The target was the flagellar FliJ protein from Jeongeupia: MAKFRFEFLLEMAQEARERAVAAMSEAQAAEQGARDRLAQIRHYADEYRQRLTRSAQAGITVVQFRDYQLFLGKLDDATKQQAAEVARLAGETEAALARFAECEKKLKAYEALKTRHASQQSKLELAREQKLLDEFNSRRR

The starting design was a nanobody (VHH), numbered sequentially along its chain: QVQLQESGGGLVQAGGSLRLSCAVSGITISDYDFYWYRQAPGKQRELVAIISSLDILFYADSAKGRFTISRDNTKNTVYLQMDNLKPEDTAVYYCNALRGSRSYWGQGTQVTVSS

Predicted structure:
């Protein structure tokens, strides 16, 4: 059969789709890891607030209370920073999904062209075989 | 049995450095929050630095920019690197491990900074 003239482009589209799947999987894993870390920080901050409340009720100095409050502020900062990281990674996941969708669309277009090409080649081969058969039979003697 | 052993203290001139170690046995340090405190003669014990079990750090104003808290889980040891030491840093330094209601203290190591 005659070679499909866009075979190289089809192969490149297949490879691009495979890379897009891998990138999407990596982005999803990174986002999930960041969300797990955010949950860990939030849980720890809640436990620390409870410990601070109990310590304050049991009696601590003003200096000790101030230092513990400042550490709670660091925990709040860490929470905000991790929440921003989650948002950044969610944006990267969204971008990876969009790239996959573009790769999938392009691959489907080339697959459709290959199917039409194969159908046209089959029709041409059948017509040539019939013509040759007709010519052979008519020239016999 | 849980033991915390501070070491690395001593006499140092102003501007010098010391690295304190808190060697821990009986618990796995990665599960605990660690605090460094210090107490100078005639003064109340004060917080110096915190490293949480999540590696979130805190430094008191007196330590910021000069001291660094860290941990090495493979050696089960917590450190306090003290740079640009001042006579005001003279104190007994204590490490404290905390998880929930569990609290363990070391016996302290003396740091003396001469002018």
């Amino acid at each position: 059969m005659a070679k499909f003239r866009f075979e190289f482009l089809l192969e490149m589209a297949q490879e691009a789709r495979e890379r897009a799947v891998a990138a999407m999987s990596e982005a999803q894993a990174a986002e999930q890891g960041a969300r797990d870390r955010l949950a860990q920080i939030r849980h720890y901050a809640d436990e620390y607030r409870q410990r601070l409340t109990r310590s304050a009720q049991a009696g601590i100095t003003v200096v000790q209370f101030r230092d513990y409050q400042l550490f709670l502020g660091k925990l709040d900062d860490a929470t905000k920073q991790q929440a921003a990281e989650v948002a950044r990674l969610a944006g990267e996941t969204e971008a990876a999904l969009a790239r996959f969708a573009e790769c999938e669309k392009k691959l489907k277009a080339y697959e459709a062209l290959k199917t039409r090409h194969a159908s046209q080649q089959s029709k041409l081969e059948l017509a040539r075989e019939q013509k040759l058969l007709d010519e052979f039979n008519s020239r016999r003697r | 049995q849980v033991q915390l052993q501070e070491s690395g203290g001593g006499l140092v001139q102003a501007g010098g450095s010391l690295r304190l170690s808190c060697a821990v046995s009986g618990i796995t340090i990665s599960d605990y929050d660690f605090y460094w405190y210090r107490q100078a003669p005639g003064k109340q014990r004060e917080l110096v630095a915190i490293i949480s079990s999540l590696d979130i750090l805190f430094y008191a104003d007196s330590a910021k920019g000069r001291f660094t808290i860290s941990r090495d889980n493979t050696k089960n040891t917590v450190y306090l690197q003290m740079d640009n030491l001042k006579p005001e840093d003279t104190a007994v330094y204590y490490c404290n491990a905390l998880r929930g209601s569990r609290s363990y203290w070391g016996q302290g190591t003396q740091v003396t900074v001469s002018s």

All structures and binding outcomes here are predictions, with no laboratory measurement behind them.

The first step combined I56V in the binder's CDR2 with L98E in CDR3 and gave a predicted loss. Ile56 had rested against the target's Ile41, Phe71, Leu75 and Ala78, and Leu98 against its Arg51. The variant could not be placed reliably. Shortening a side chain in that hydrophobic patch may have hurt, but either replacement could have been responsible.

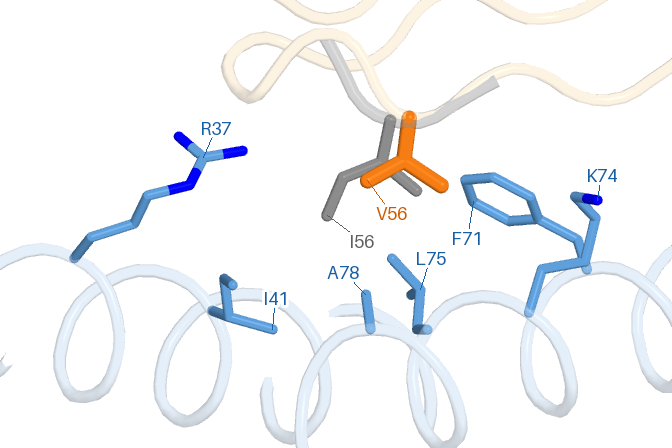
Binder replacement I56V near the target's Ile41, Phe71, Leu75 and Ala78, with the old side chain gray, the new one orange and target residues blue. Dashes in these pictures mark polar contacts in a single prediction; the discussion ignores those that don't recur across predictions.

F58Q, in CDR2, brought a large predicted loss. The binder's Phe58 had lain against the target's Asp67, Leu70 and Phe71, and with glutamine the binding position became uncertain. A polar amide was probably a poor substitute for an aromatic ring beside leucine and phenylalanine.

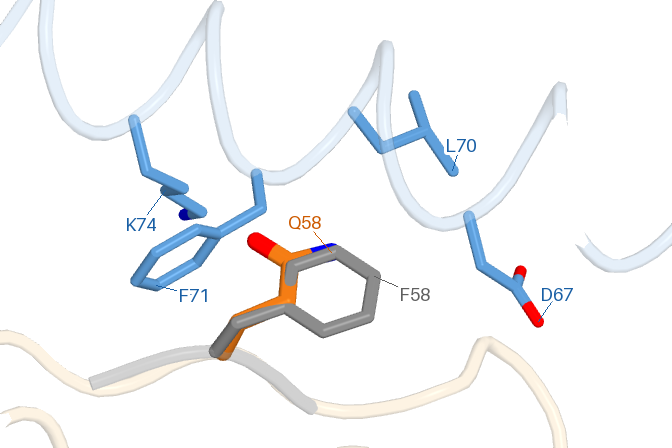
F58Q with the target's Asp67, Leu70, Phe71 and Lys74.

Pairing L57Q in CDR2 with L98E led to a predicted loss. Leu57 had only grazed the target's Phe71 and Lys74, while Leu98 had leaned on its Arg51. No dependable complex emerged. Glutamate might seem a natural partner for arginine, yet both variants carrying it lost ground, although it was never tested alone.

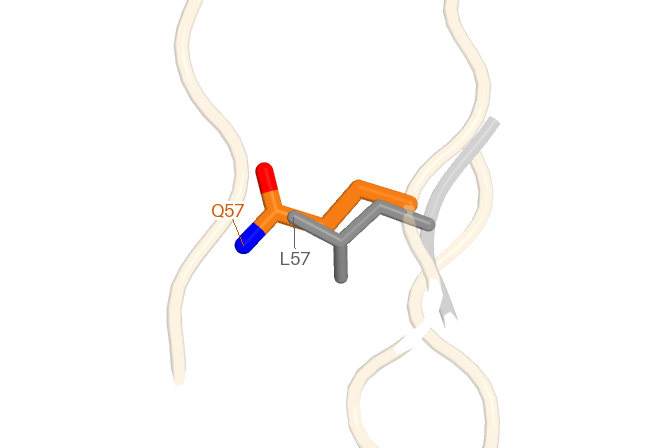
L57Q, with no target residue close enough to be drawn.

With L54I in CDR2 came a large predicted gain. Like leucine, isoleucine made a backbone hydrogen bond to the target's Arg37 and nestled against Gln40, Ile41 and Tyr44. The unchanged partners did not explain the gain, though branching nearer the backbone may have improved the fit. This variant became the best design so far.

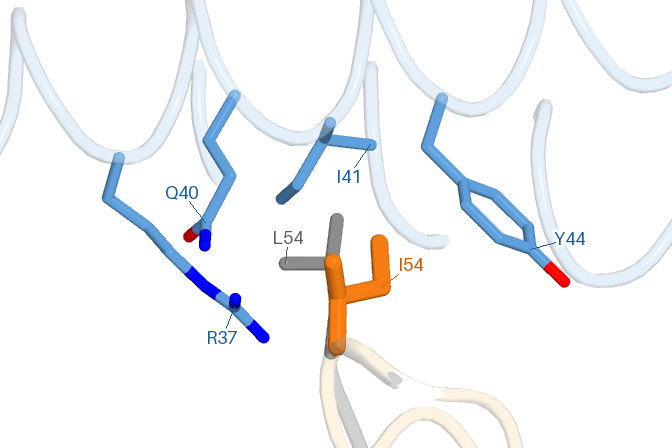
L54I with the target's Arg37, Gln40, Ile41 and Tyr44.

The next step joined S53N and L57P, both in CDR2, for a predicted loss. Asn53 met the target's Tyr44 more fully than serine had, and Pro57 brushed Phe71 as well as the Lys74 that leucine had skimmed. These contacts offered no clear cause. Proline restricts the backbone and may have strained the loop, but its effect was not isolated.

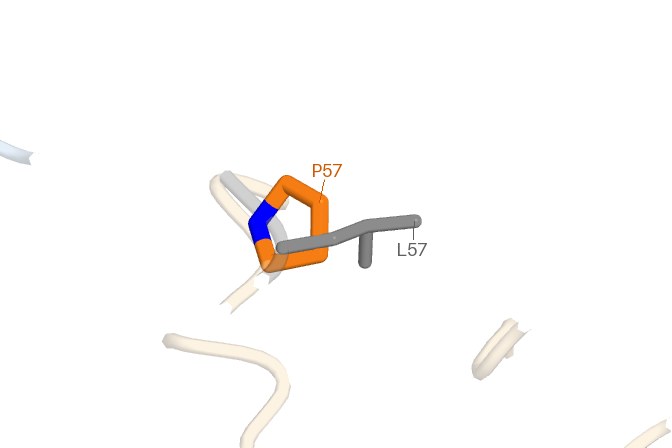
L57P, with no target residue within drawing range.

I54W produced a large predicted loss. Ile54 had fitted against the target's Gln40, Ile41 and Tyr44, with its backbone bonded to Arg37, whereas the tryptophan variant had no trustworthy placement. The double ring was probably too bulky for this site.

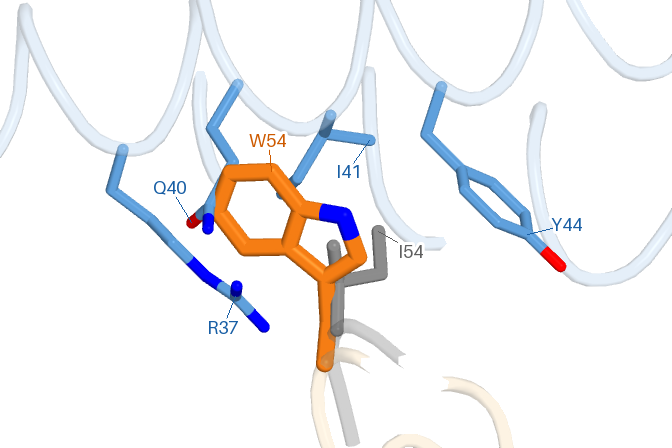
I54W overlaid on the earlier design's pose, with the target's Arg37, Gln40, Ile41 and Tyr44.

Together, D33L in CDR1 and G100E in CDR3 caused a large predicted loss. Asp33 had lain against the target's Tyr44, hydrogen-bonded to it and formed a salt bridge with Arg51. Gly100 had only skirted Arg51 and Arg54. The new complex was too uncertain to read. Leucine can form neither of aspartate's polar bonds, making it a plausible cause, though Glu100 may have contributed.

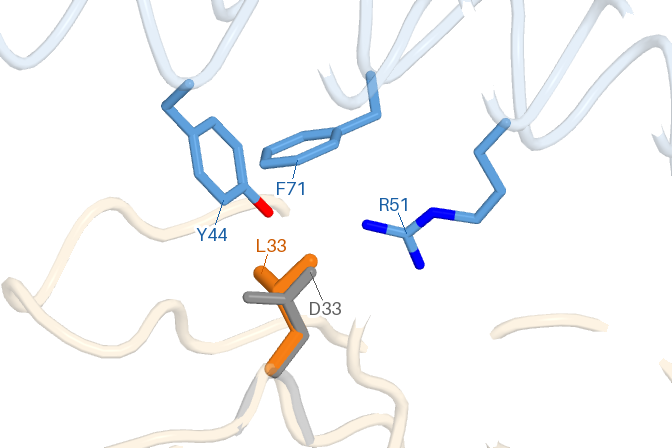
D33L overlaid on the earlier design's pose, with the target's Tyr44, Arg51 and Phe71.

I54V resulted in a predicted loss. Valine kept the backbone bond to the target's Arg37 and the contact with Tyr44, but no longer reached Gln40 or Ile41. Elsewhere, the binder's Phe58 took over contact with the target's Asp67 from framework Leu47. Valine branches as isoleucine does but is a carbon smaller, so length apparently mattered along with shape.

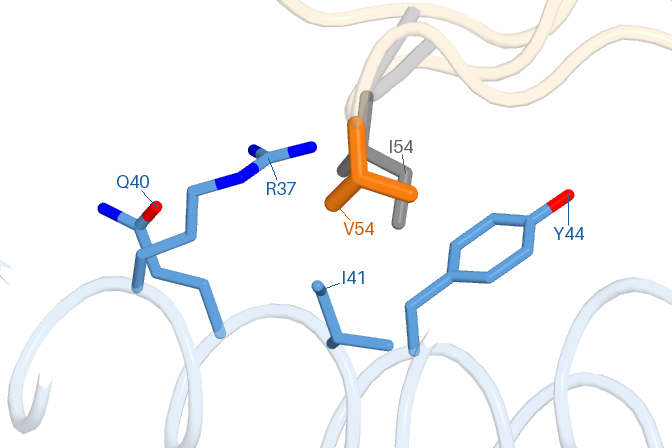
I54V with the target's Arg37, Gln40, Ile41 and Tyr44.

For S53D, the outcome was a large predicted loss. Ser53 had made only glancing contact with the target's Tyr44, yet aspartate left the binder without a reliable position. Since the similarly sized asparagine had still allowed a defined complex, the negative charge may have been costly beside the aromatic ring.

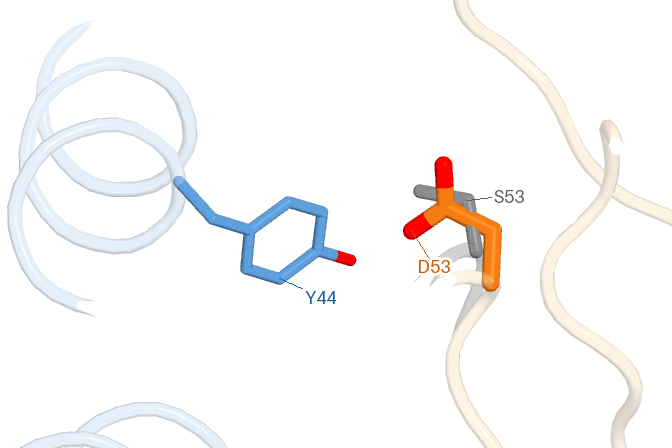
S53D with the target's Tyr44.

Two CDR3 replacements, L98Q and G100R, yielded a predicted gain. Gln98 touched the target's Arg51 more lightly than leucine had. Arg100 kept glycine's faint contacts with Arg51 and Arg54 and also brushed Glu47. Polar side chains may have suited this charged stretch of helix, but the contacts were too weak to settle the reason or credit either replacement. Both were carried forward.

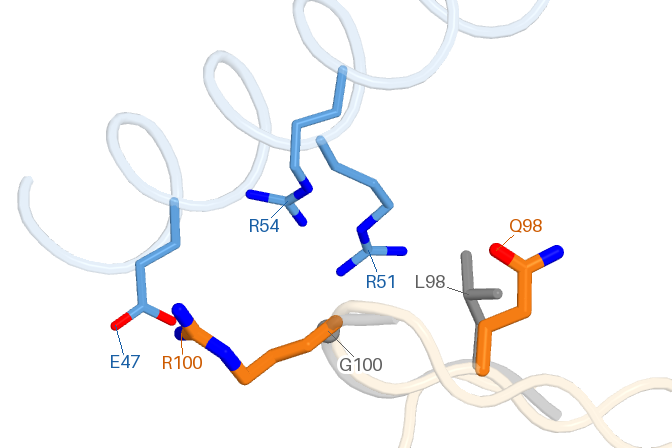
L98Q and G100R with the target's Glu47, Arg51 and Arg54.

A large predicted loss followed I56M. Ile56 had sat against the target's Ile41, Phe71 and Leu75, and with methionine no convincing arrangement was found. Methionine is also hydrophobic, but longer and more flexible. Taken with the earlier valine variant, this suggested that the patch preferred isoleucine's particular shape.

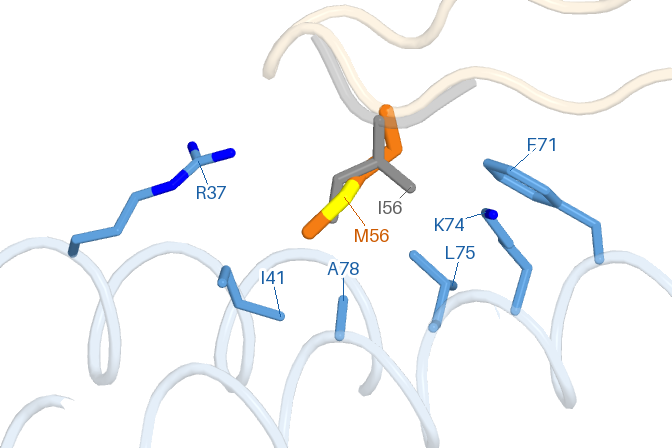
I56M overlaid on the earlier design's pose, with the target's Ile41, Phe71, Leu75 and Ala78.

Combining S52Q and F58I in CDR2 gave a large predicted loss. Ser52 had adjoined the target's Tyr44 and Phe71, and Phe58 had covered Leu70 and Phe71. The binder now docked differently, with Gln52 grazing the target's Phe65 and Ile58 against Val62 and Phe65. Crowding at position 52, removal of the ring at 58, or both could have displaced it.

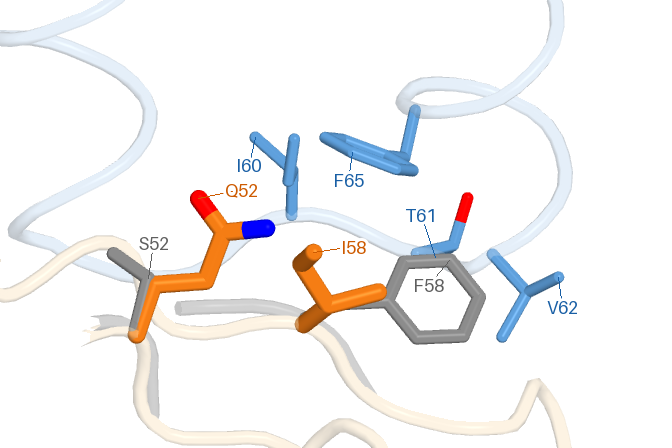
S52Q and F58I with the target's Ile60, Thr61, Val62 and Phe65, the old binder overlaid on the new pose.

I50N in CDR2, made alongside R100G, led to a large predicted loss. Ile50 had pressed against the target's Phe71, while Arg100 had lightly met Glu47, Arg51 and Arg54. The variant's position was unresolved. Earlier designs had docked with Gly100, so suspicion fell more on placing polar asparagine beside Phe71, though the two effects were not separated.

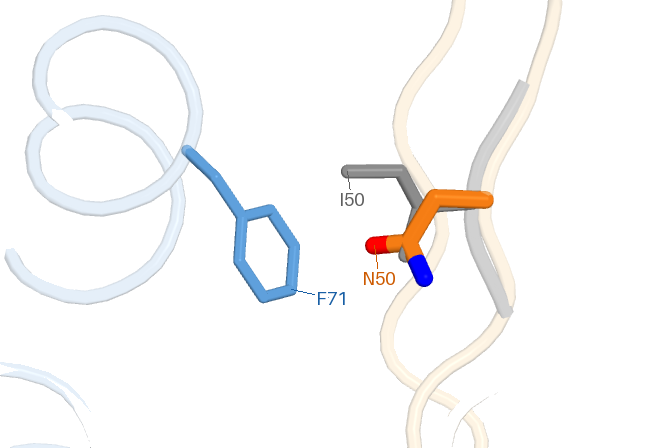
I50N overlaid on the earlier design's pose, with the target's Phe71.

Y35K, in CDR1, delivered a predicted gain. Tyr35 had hydrogen-bonded to the target's Arg51, and lysine instead put a positive charge near that arginine, which would normally be unfavorable. However, the binder's Gln98 now settled against Arg51, and its Arg100 against the target's Glu47. Removing the ring may have let CDR3 sit closer, outweighing the repulsion. Lys35 joined the best design so far.

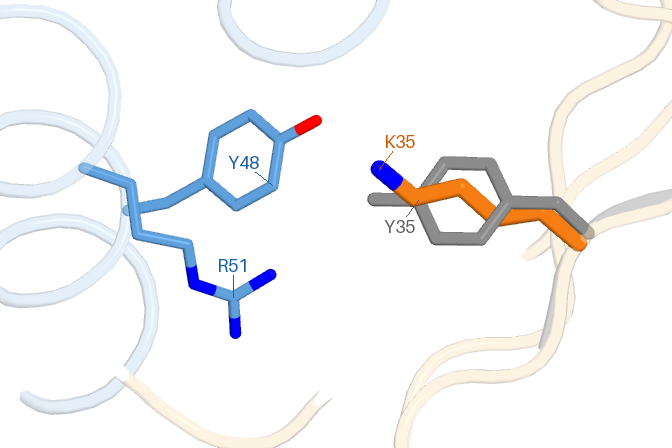
Y35K with the target's Tyr48 and Arg51.

R100L with S101R, both in CDR3, came out as a predicted loss. Leu100 gave up arginine's contact with the target's Glu47 and merely skimmed Arg51. Arg101 found no lasting partner, where serine had brushed Arg54. The binder's Gln98 also slipped from Arg51. Shifting the positive charge along the loop apparently failed to preserve its hold.

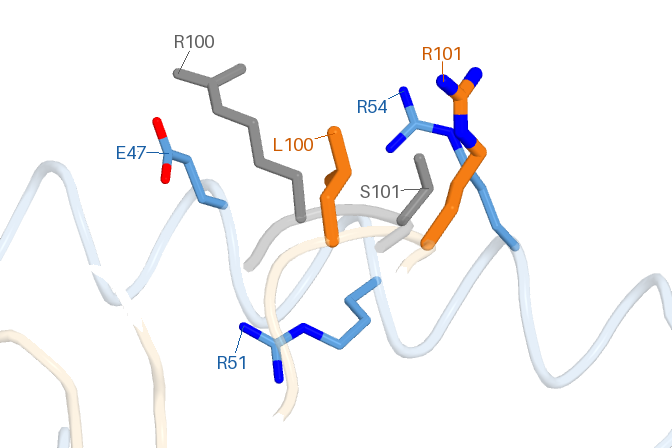
R100L and S101R with the target's Glu47, Arg51 and Arg54.

S53I left predicted binding essentially unchanged. Isoleucine lay more fully against the target's Tyr44 than serine had, and hydrogen bonds appeared from the binder's Lys35 to the target's Tyr48 and from Gln98 to Arg51. Why these brought no benefit was unclear, but position 53 evidently had room for a larger uncharged side chain. Ser53 was retained.

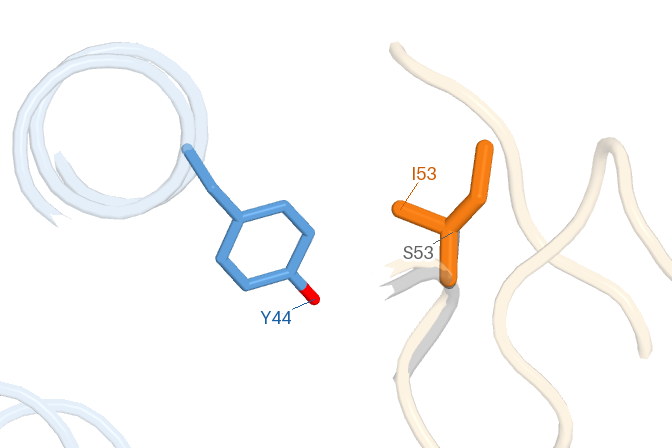
S53I with the target's Tyr44.

I54T and F58M, both in CDR2, gave a large predicted loss. Ile54 had engaged the target's Arg37, Gln40, Ile41 and Tyr44, and Phe58 its Leu70 and Phe71. The variant could not be positioned with any certainty. Threonine is shorter and more polar than isoleucine, and methionine lacks a ring, so both hydrophobic contacts may have suffered.

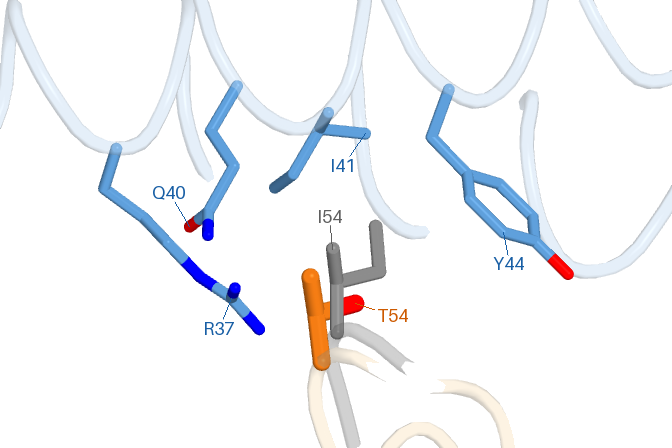
I54T overlaid on the earlier design's pose, with the target's Arg37, Gln40, Ile41 and Tyr44.

The best design overall carried Y35K, L54I, L98Q and G100R. It showed a large predicted gain over the start, and its interface was modelled with confidence.

Its sequence was: QVQLQESGGGLVQAGGSLRLSCAVSGITISDYDFKWYRQAPGKQRELVAIISSIDILFYADSAKGRFTISRDNTKNTVYLQMDNLKPEDTAVYYCNAQRRSRSYWGQGTQVTVSS

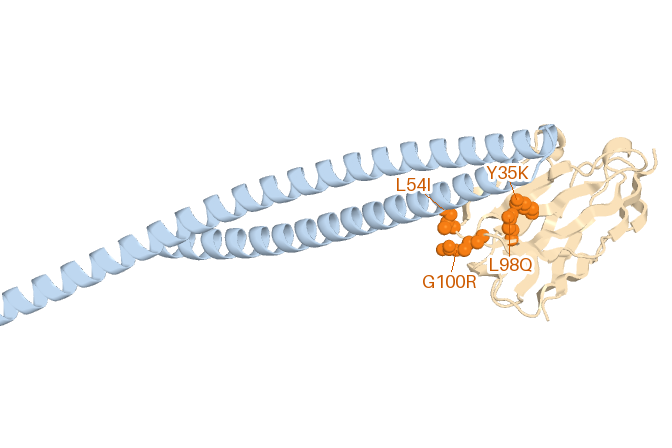
The whole final complex, with the target pale blue, the binder pale orange and side chains that differ from the start as orange spheres.

The predictions favored a binder whose CDR2 closely fitted the target's helical surface around Ile41, Tyr44 and Phe71. Isoleucine served best at binder position 54, against Gln40, Ile41 and Tyr44, and at 56, against Ile41, Phe71, Leu75 and Ala78. Aromatic Phe58 covered Leu70 and Phe71, while hydrophobic Ile50 and small Ser52 also met Phe71, and framework Leu47 rested on Asp67.

Toward the target's charged Glu47 and Arg51, the favored binder residues were acidic Asp33, bonded to Tyr44 and Arg51, polar Gln98 and basic Arg100, with lysine rather than tyrosine at 35. Support for positions 33, 50, 52, 98 and 100 came from contacts and paired replacements, so it was less direct.

The predictions argued against shorter or much bulkier side chains at 54, methionine at 56, glutamine at 58 and aspartate at 53. Less directly, they disfavored a polar residue at 50, glutamate at 98 and removing the charge at 33. Where the target was hydrophobic, a side chain appeared to need the matching shape as well as the matching chemistry.